# Design review: a minibinder for a Nocardioides DUF2958 protein

The starting design is a 66-residue minibinder with two helices and a loop at each end. Its target is a DUF2958 domain-containing protein from unclassified Nocardioides, possibly a single domain of the full protein.

Target sequence: MNADDLRGHDFYPSEDVLDTIPRLYATEDTSLWEKTVHLHYFVGACDWYIAELGEDRRIAFGYVNMGDPQNAEWGYIDLVELRQIVVDTRHGFSVVVERDLHWTPTVFGDVNDRRVR

Starting binder: LELHLTHEEFKAFAEKLRAIREKIQAAKGDKKKREELLKEYINVRWEMKARHFNIPLSSQPPLSFN

The two are predicted to dock like this:
């Protein structure tokens, strides 16, 4: 059973939503705190907050927390690779990266303030 | 969810990724240079991801470069 079967929802949002996301580098003159986060992906303690998406819909730019918030930072993300992650737990079940289906576009400063506090 | 990188390994990957990202940002206006650096960045992140989540590595990274 592949990651898409386990996920139970679409990894990518609709084409209309994808078309609203700035291309890579399009927001480079906007401060990190003022960038808009268009998508949120998560698994366990890991989060990926997406602010830019390349024309190929594969490479994104965003805020990445790989389970250690002290080392979370902005970077590039391969969404195709993220879609394919299946982690077998020692408890006999598997987890996959999920798209936050209730996410609405949110300025990063509002996200970071809530998480810090 | 078990995360398999040691603190030192995680920090080393994070520092390497940050260095490449800073080079990408500094290469504004040089499309070819940014594409080369981005491929380097993504290959490092692929290795980090594979080790961190204990996922079998393929024989090639997801983005090839020469």
């Amino acid at each position: 059973m592949n990651a898409d079967d386990l996920r139970g929802h679409d990894f990518y949002p609709s084409e209309d939503v994808l078309d609203t996301i700035p291309r890579l580098y399009a927001t480079e003159d906007t401060s990190l705190w003022e960038k808009t986060v268009h998508l949120h992906y998560f698994v366990g303690a890991c989060d990926w907050y997406i602010a830019e998406l390349g024309e190929d819909r594969r490479i994104a730019f965003g805020y990445v927390n790989m389970g250690d918030p002290q080392n979370a930072e902005w970077g590039y993300i391969d969404l195709v690779e993220l879609r394919q992650i299946v982690v077998d737990t020692r408890h006999g079940f598997s987890v996959v990266v999920e798209r936050d289906l209730h996410w609405t576009p949110t300025v990063f400063g509002d996200v970071n303030d809530r998480r810090v506090r | 969810l078990e995360l398999h990188l040691t603190h030192e390994e995680f920090k080393a990957f994070a520092e390497k990724l940050r260095a490449i990202r800073e080079k990408i940002q500094a290469a504004k206006g040089d499309k070819k240079k940014r594409e080369e650096l981005l491929k380097e960045y993504i290959n490092v992140r692929w290795e980090m991801k594979a080790r961190h989540f204990n996922i079998p590595l393929s024989s090639q990274p997801p983005l090839s470069f020469n």

The binder's first helix runs past the target's Asn71 and Glu73 toward Tyr25. Its second helix lies across the target's Ile59 and Tyr76 and continues to Met66, Glu81 and Ile85, while its N-terminal loop rests on the target's Val43, Cys46 and Val87.

All structures and binding effects described here are model predictions, not experimental findings. Each candidate is made from the running best and compared with it.

## Glutamine in place of Arg18

The binder's Arg18, in the first helix, lies against the target's Glu73 and forms a salt bridge with it. Here is what glutamine is predicted to do: it keeps affinity about the same. Gln18 makes no lasting contact, and the binder's Arg21 also loses its bridge to Glu73. The binder's Arg45 takes up that pairing, which may compensate. The starting design remains the running best.

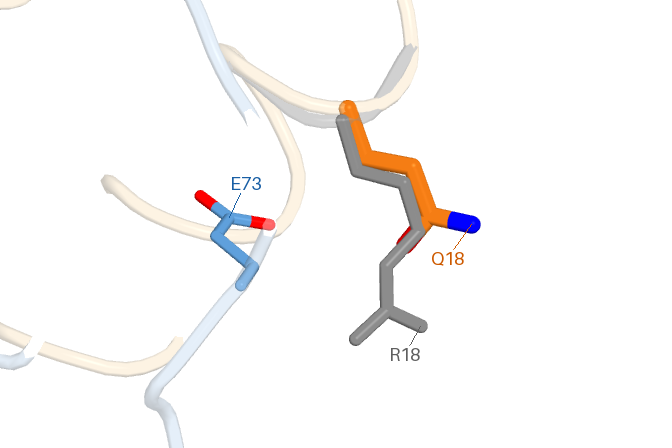
Glutamine (orange) in place of the binder's Arg18 (gray), with the target's Glu73 (blue). Dashes in these pictures mark polar contacts in a single prediction; a bond that most other predictions lack is treated as absent in the text.

## Arginine in place of Lys49

In the second helix, the binder's Lys49 forms a salt bridge with the target's Glu81 and touches Ile85. Arginine is expected to leave binding much as it is. It keeps both partners, so either long, positive side chain seems to serve. Lysine stays.

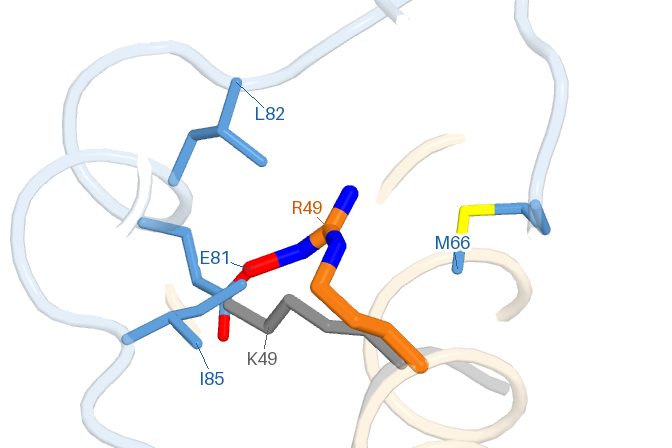
Arginine in place of Lys49, with the target's Met66, Glu81, Leu82 and Ile85.

## Methionine in place of Phe10

The binder's Phe10, early in the first helix, rests on the target's Met66, Asp68 and Asn71. In the model, the methionine variant engages the target more strongly than the running best does. Met10 touches Met66 and Asn71, and the binder's Met48 now reaches Met66 too, though Arg18 packs less against the target's Glu73. A flexible chain may fit this partly polar patch better than a rigid ring. This candidate becomes the running best.

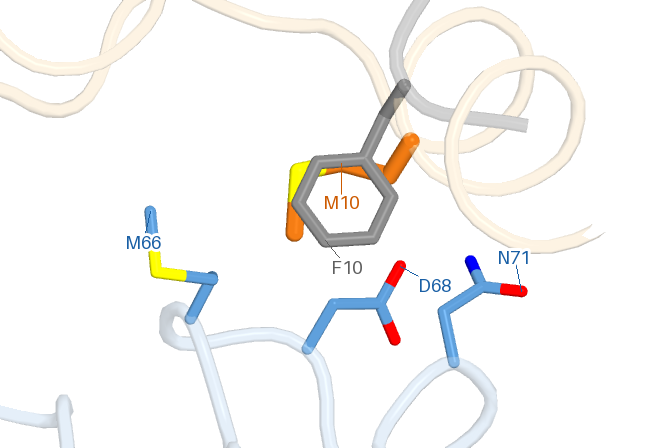
Methionine in place of Phe10, with the target's Met66, Asp68 and Asn71.

## Leucine in place of Phe53

At the end of the second helix, the binder's Phe53 sits among the target's Cys46, Trp48, Met66, Ile85 and Val87. Leucine is predicted to be roughly neutral for binding. It reaches only Ile85 and Val87, and the binder's Leu3 leaves the target's Cys46, while the binder's Pro61 meets the target's Gln84. Partial filling of this hydrophobic site may be enough. Phenylalanine stays.

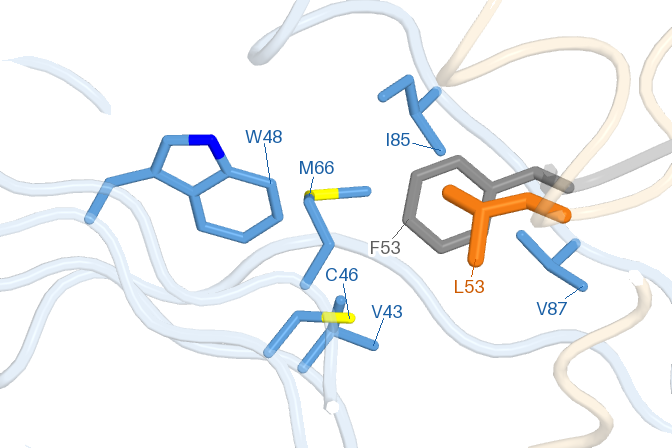
Leucine in place of Phe53, with the target's Cys46, Trp48, Met66, Ile85 and Val87.

## Tyrosine in place of Arg21

The binder's Arg21, in the first helix, touches the target's Phe61, pairs with Glu73 and hydrogen-bonds to the Trp74 backbone. Tyrosine seems to leave modelled affinity intact. Its ring lies against the target's Phe61 and Tyr76, and the binder's Gln25 gains a hydrogen bond to Tyr76, plausibly offsetting the lost polar contacts. The change is not kept.

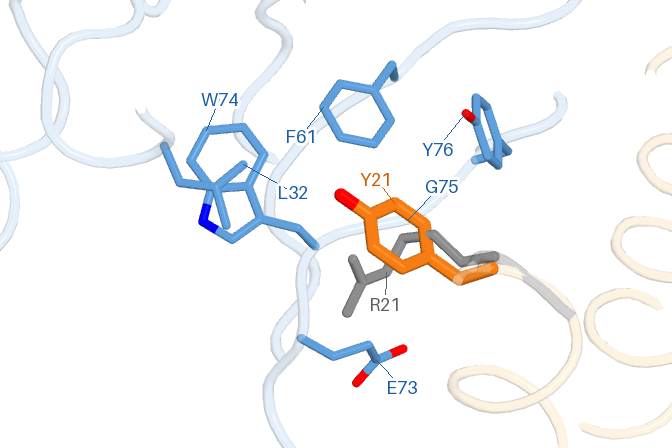
Tyrosine in place of Arg21, with the target's Phe61, Glu73, Trp74 and Tyr76.

## Phenylalanine in place of Leu38

The binder's Leu38 extends from the second helix onto the target's Ile59 and Tyr76. With phenylalanine, the interface is predicted to bind far worse. The ring touches the same residues, but the binder's Ile42 loses Tyr76, and its Lys28 loses a salt bridge to the target's Asp29. The larger side chain probably crowds the site and disturbs the neighbouring packing. Leucine stays.

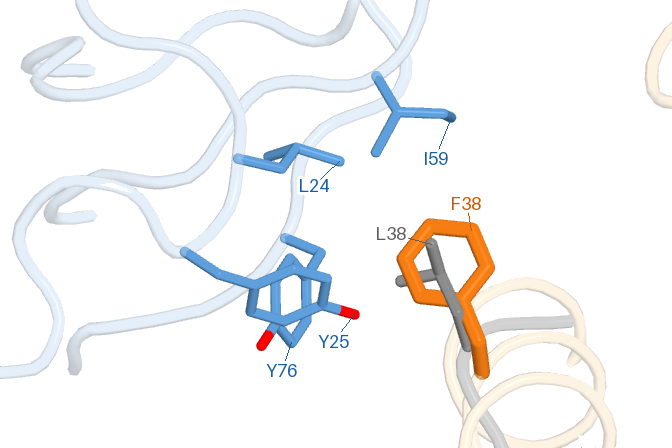
Phenylalanine in place of Leu38, with the target's Leu24, Tyr25, Ile59 and Tyr76.

## Proline in place of Leu63

In the C-terminal loop, the binder's Leu63 only grazes the target's Arg58, Ile59 and Asp78. Proline's computed effect is to keep affinity about where it is. It brushes the target's Arg58, Asp78 and Glu81, suggesting a loosely held position. The binder's Glu2 loses its salt bridge to the target's Arg90 at no evident cost. The running best stands.

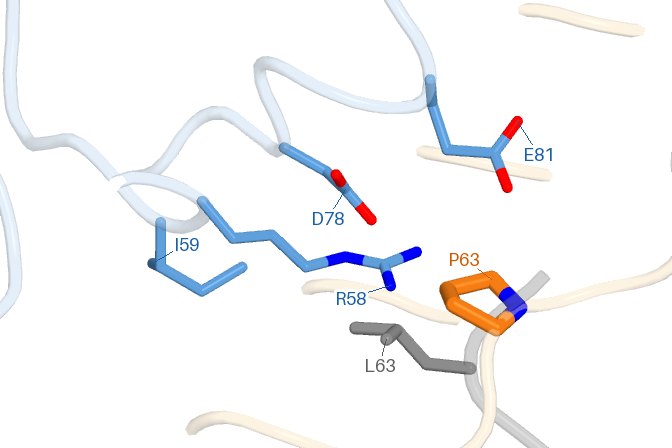
Proline in place of Leu63, with the target's Arg58, Ile59, Asp78 and Glu81.

## Valine in place of Leu1

The binder's N-terminal Leu1 lies on the target's Val43 and Val87. Valine is expected to make little difference to binding. It keeps Val87 and trades Val43 for Gly44, so a shorter aliphatic group appears adequate. The change is not carried forward.

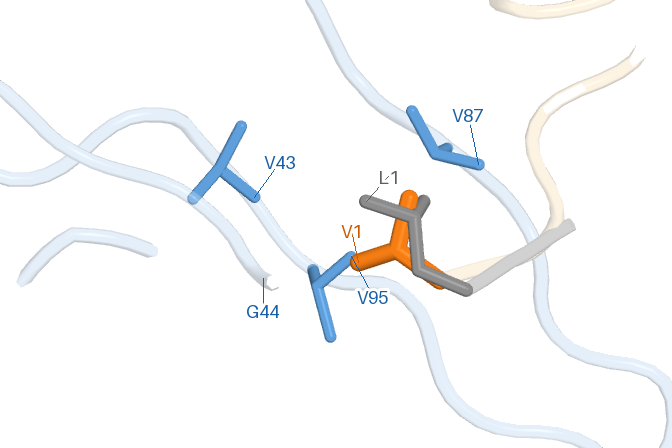
Valine in place of Leu1, with the target's Val43, Gly44, Val87 and Val95.

## Histidine in place of Lys28

In the loop between the helices, the binder's Lys28 forms salt bridges with the target's Glu28 and Asp29. The histidine variant is modelled as engaging the target about as strongly as the running best does. It hydrogen-bonds to Glu28 instead. The bridges may be worth little because water competes for charges at the edge of an interface. Lysine is retained.

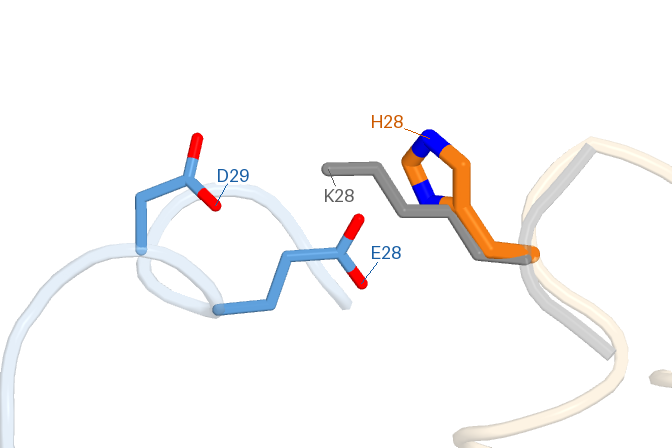
Histidine in place of Lys28, with the target's Glu28 and Asp29.

## Threonine in place of Lys11

The binder's Lys11, in the first helix, makes only glancing contact with the target's Asn71. The prediction is that threonine is neutral for binding. It gains a hydrogen bond to Asn71, but that may simply replace bonds to water. The running best is unchanged.

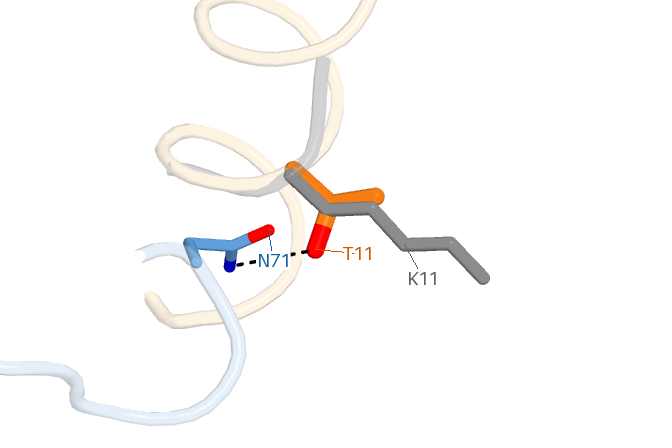
Threonine in place of Lys11, with the target's Asn71.

## Tyrosine in place of Leu1

This candidate returns to the binder's Leu1 and its contact with the target's Val43 and Val87. Tyrosine seems, in the model, to diminish affinity. It touches the target's Gly44 and Val87 and adds hydrogen bonds to the backbone of Val43 and Ala45. Since valine is tolerated, the cost may come from accommodating a bulky ring and its hydroxyl, which the new bonds fail to repay. Leucine stays.

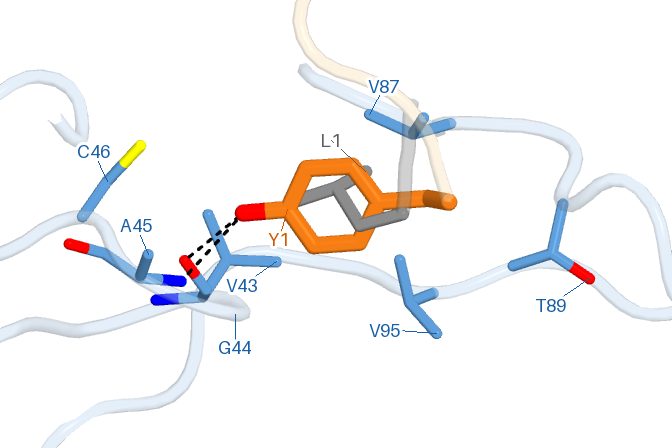
Tyrosine in place of Leu1, with the target's Val43, Gly44, Ala45 and Val87.

## Proline in place of Ala14

The binder's Ala14 sits within the first helix, against the target's Asn71. For the proline variant, predicted binding is no different to speak of. Pro14 only skims the target's Asn71 and Glu73, and the binder's Leu3, His7 and Met10 lose contacts with the target's Cys46, Asp68 and Met66, respectively. Proline usually strains a helix, but new packing may compensate: the binder's Arg18 on the target's Glu73, and its Lys49 on Glu81 and Leu82. Alanine stays.

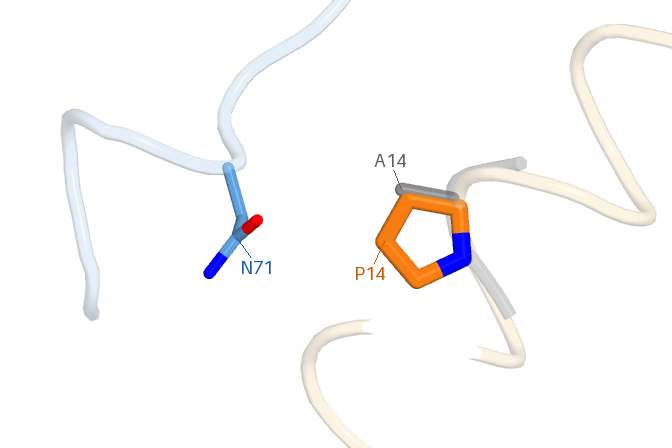
Proline in place of Ala14, with the target's Asn71.

## Alanine in place of Lys39

The binder's Lys39, in the second helix, has no consistent contact with the target. Swapping in alanine keeps predicted affinity about the same. Ala39 makes no contact either, and both residues suit a helix, so there is probably little to gain or lose. The change is not kept.

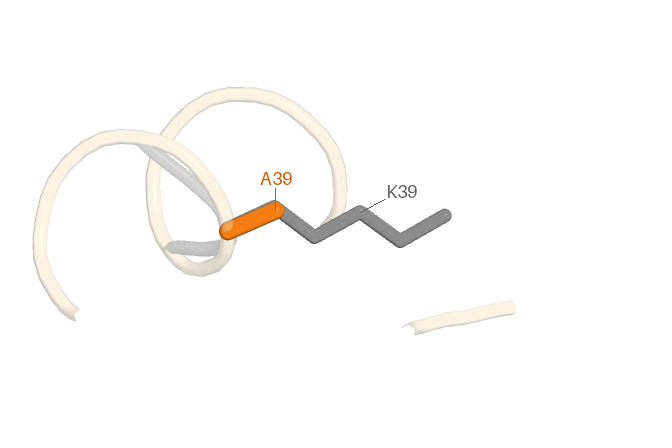
Alanine in place of Lys39, with no target residue near enough to draw.

## Proline in place of Leu3

In the N-terminal loop, the binder's Leu3 rests on the target's Cys46. Proline is expected to weaken binding. Pro3 has no stable contact, and the binder's Glu2 loses its bridge to the target's Arg90. Each contact disappears without penalty in other candidates, so the cause may be their combined loss or proline's restriction of the loop backbone. Leucine stays.

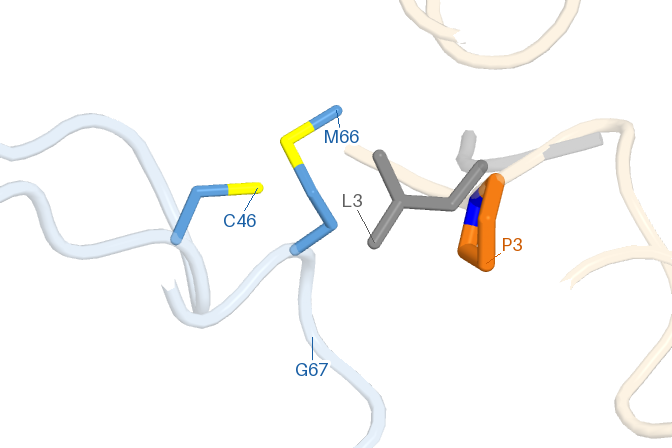
Proline in place of Leu3, with the target's Cys46, Met66 and Gly67.

## Aspartate in place of Asn43

The binder's Asn43, in the second helix, makes no sustained contact with the target. The aspartate variant is predicted to engage the target far more strongly than the running best does. Asp43 also stays clear of the target. Further along the helix, the binder's Trp46 gains packing on the target's Ile85, and its Lys49 on Glu81 and Leu82.

Meanwhile, the binder's Arg21, Lys28 and Arg45 lose contacts with the target's Phe61, Asp29 and Tyr76 backbone, respectively. The new charge may alter how the helix sits, but the contacts do not explain so large a gain. This candidate becomes the running best.

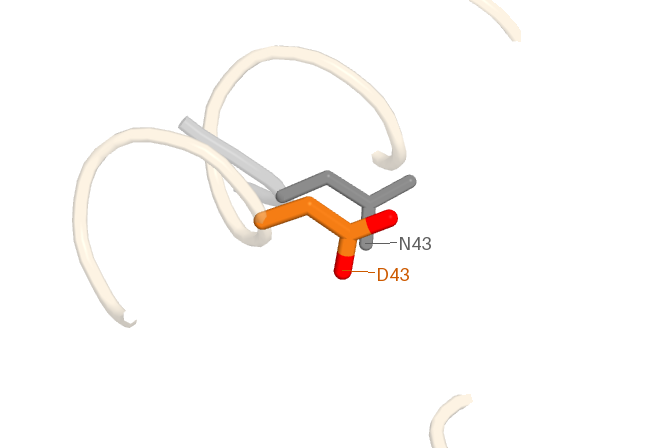
Aspartate in place of Asn43, with no target residue near enough to draw.

## Serine in place of Arg45

The binder's Arg45, in the second helix, touches the target's Val64 and pairs with Glu73. Serine is computed to be about neutral for binding. It gives up both contacts and just grazes the target's Tyr76. The binder's Arg21 settles onto the target's Phe61 and Glu73, and its Lys49 onto Ile85, perhaps making up the difference. Arginine stays.

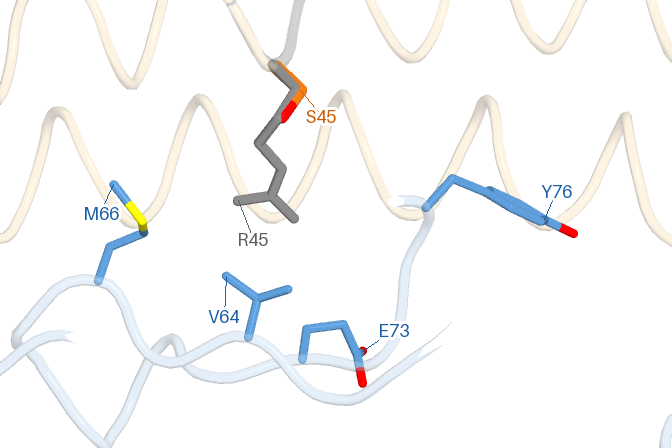
Serine in place of Arg45, with the target's Val64, Met66, Glu73 and Tyr76.

## Valine in place of Ile24

Late in the first helix, the binder's Ile24 lies against the target's Tyr25 and Tyr76. Valine seems to leave predicted affinity intact. It still reaches both rings, and the binder's Arg21 gains packing on the target's Phe61 and Glu73. Isoleucine's extra carbon appears dispensable, but the running best stands.

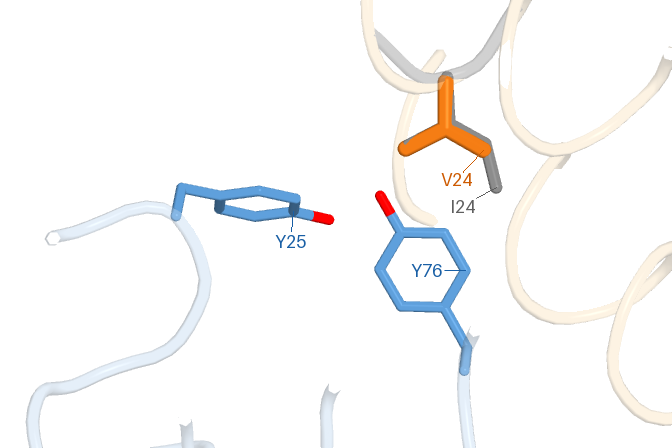
Valine in place of Ile24, with the target's Tyr25 and Tyr76.

## The best design and what the target wants

The best design carries methionine in place of Phe10 and aspartate in place of Asn43. It is predicted to bind far better than the start, and its interface is modelled with confidence.

Final binder: LELHLTHEEMKAFAEKLRAIREKIQAAKGDKKKREELLKEYIDVRWEMKARHFNIPLSSQPPLSFN

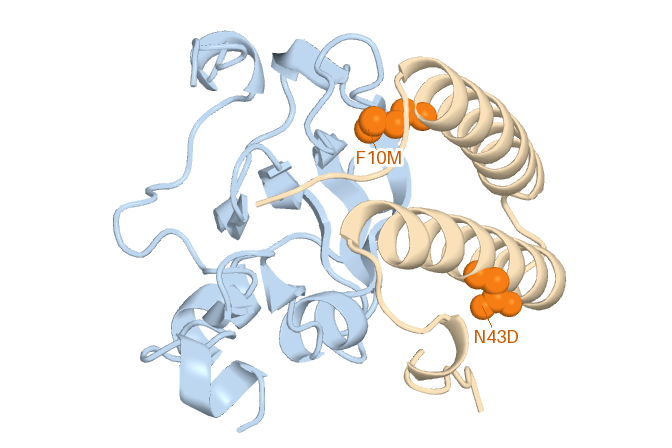
The final complex, with the target in pale blue, the binder in pale orange and the side chains that differ from the start as orange spheres.

The predictions favor well-fitted hydrophobic packing. The target's Tyr76 is covered by the binder's Ile24, Leu38, Tyr41 and Ile42, with leucine strongly preferred to phenylalanine at 38 and valine acceptable at 24. Tyr41 and Ile42 are never varied, so their requirements are untested. Near the target's Met66, methionine is favored over phenylalanine at binder position 10. The target's Ile85 and Val87 accept phenylalanine or leucine at binder position 53, and the binder's N-terminal loop is best left with a modest aliphatic residue at 1 and leucine at 3.

The polar contacts look more forgiving. Lysine or arginine at binder position 49 suits the target's Glu81, and the binder's arginines around the target's Glu73 can each be replaced singly with little predicted effect. Aspartate at binder position 43 is strongly favored despite making no direct contact. The predictions argue against aromatic bulk at binder positions 1 and 38, against proline at 3, and against assuming that an added hydrogen bond means tighter binding.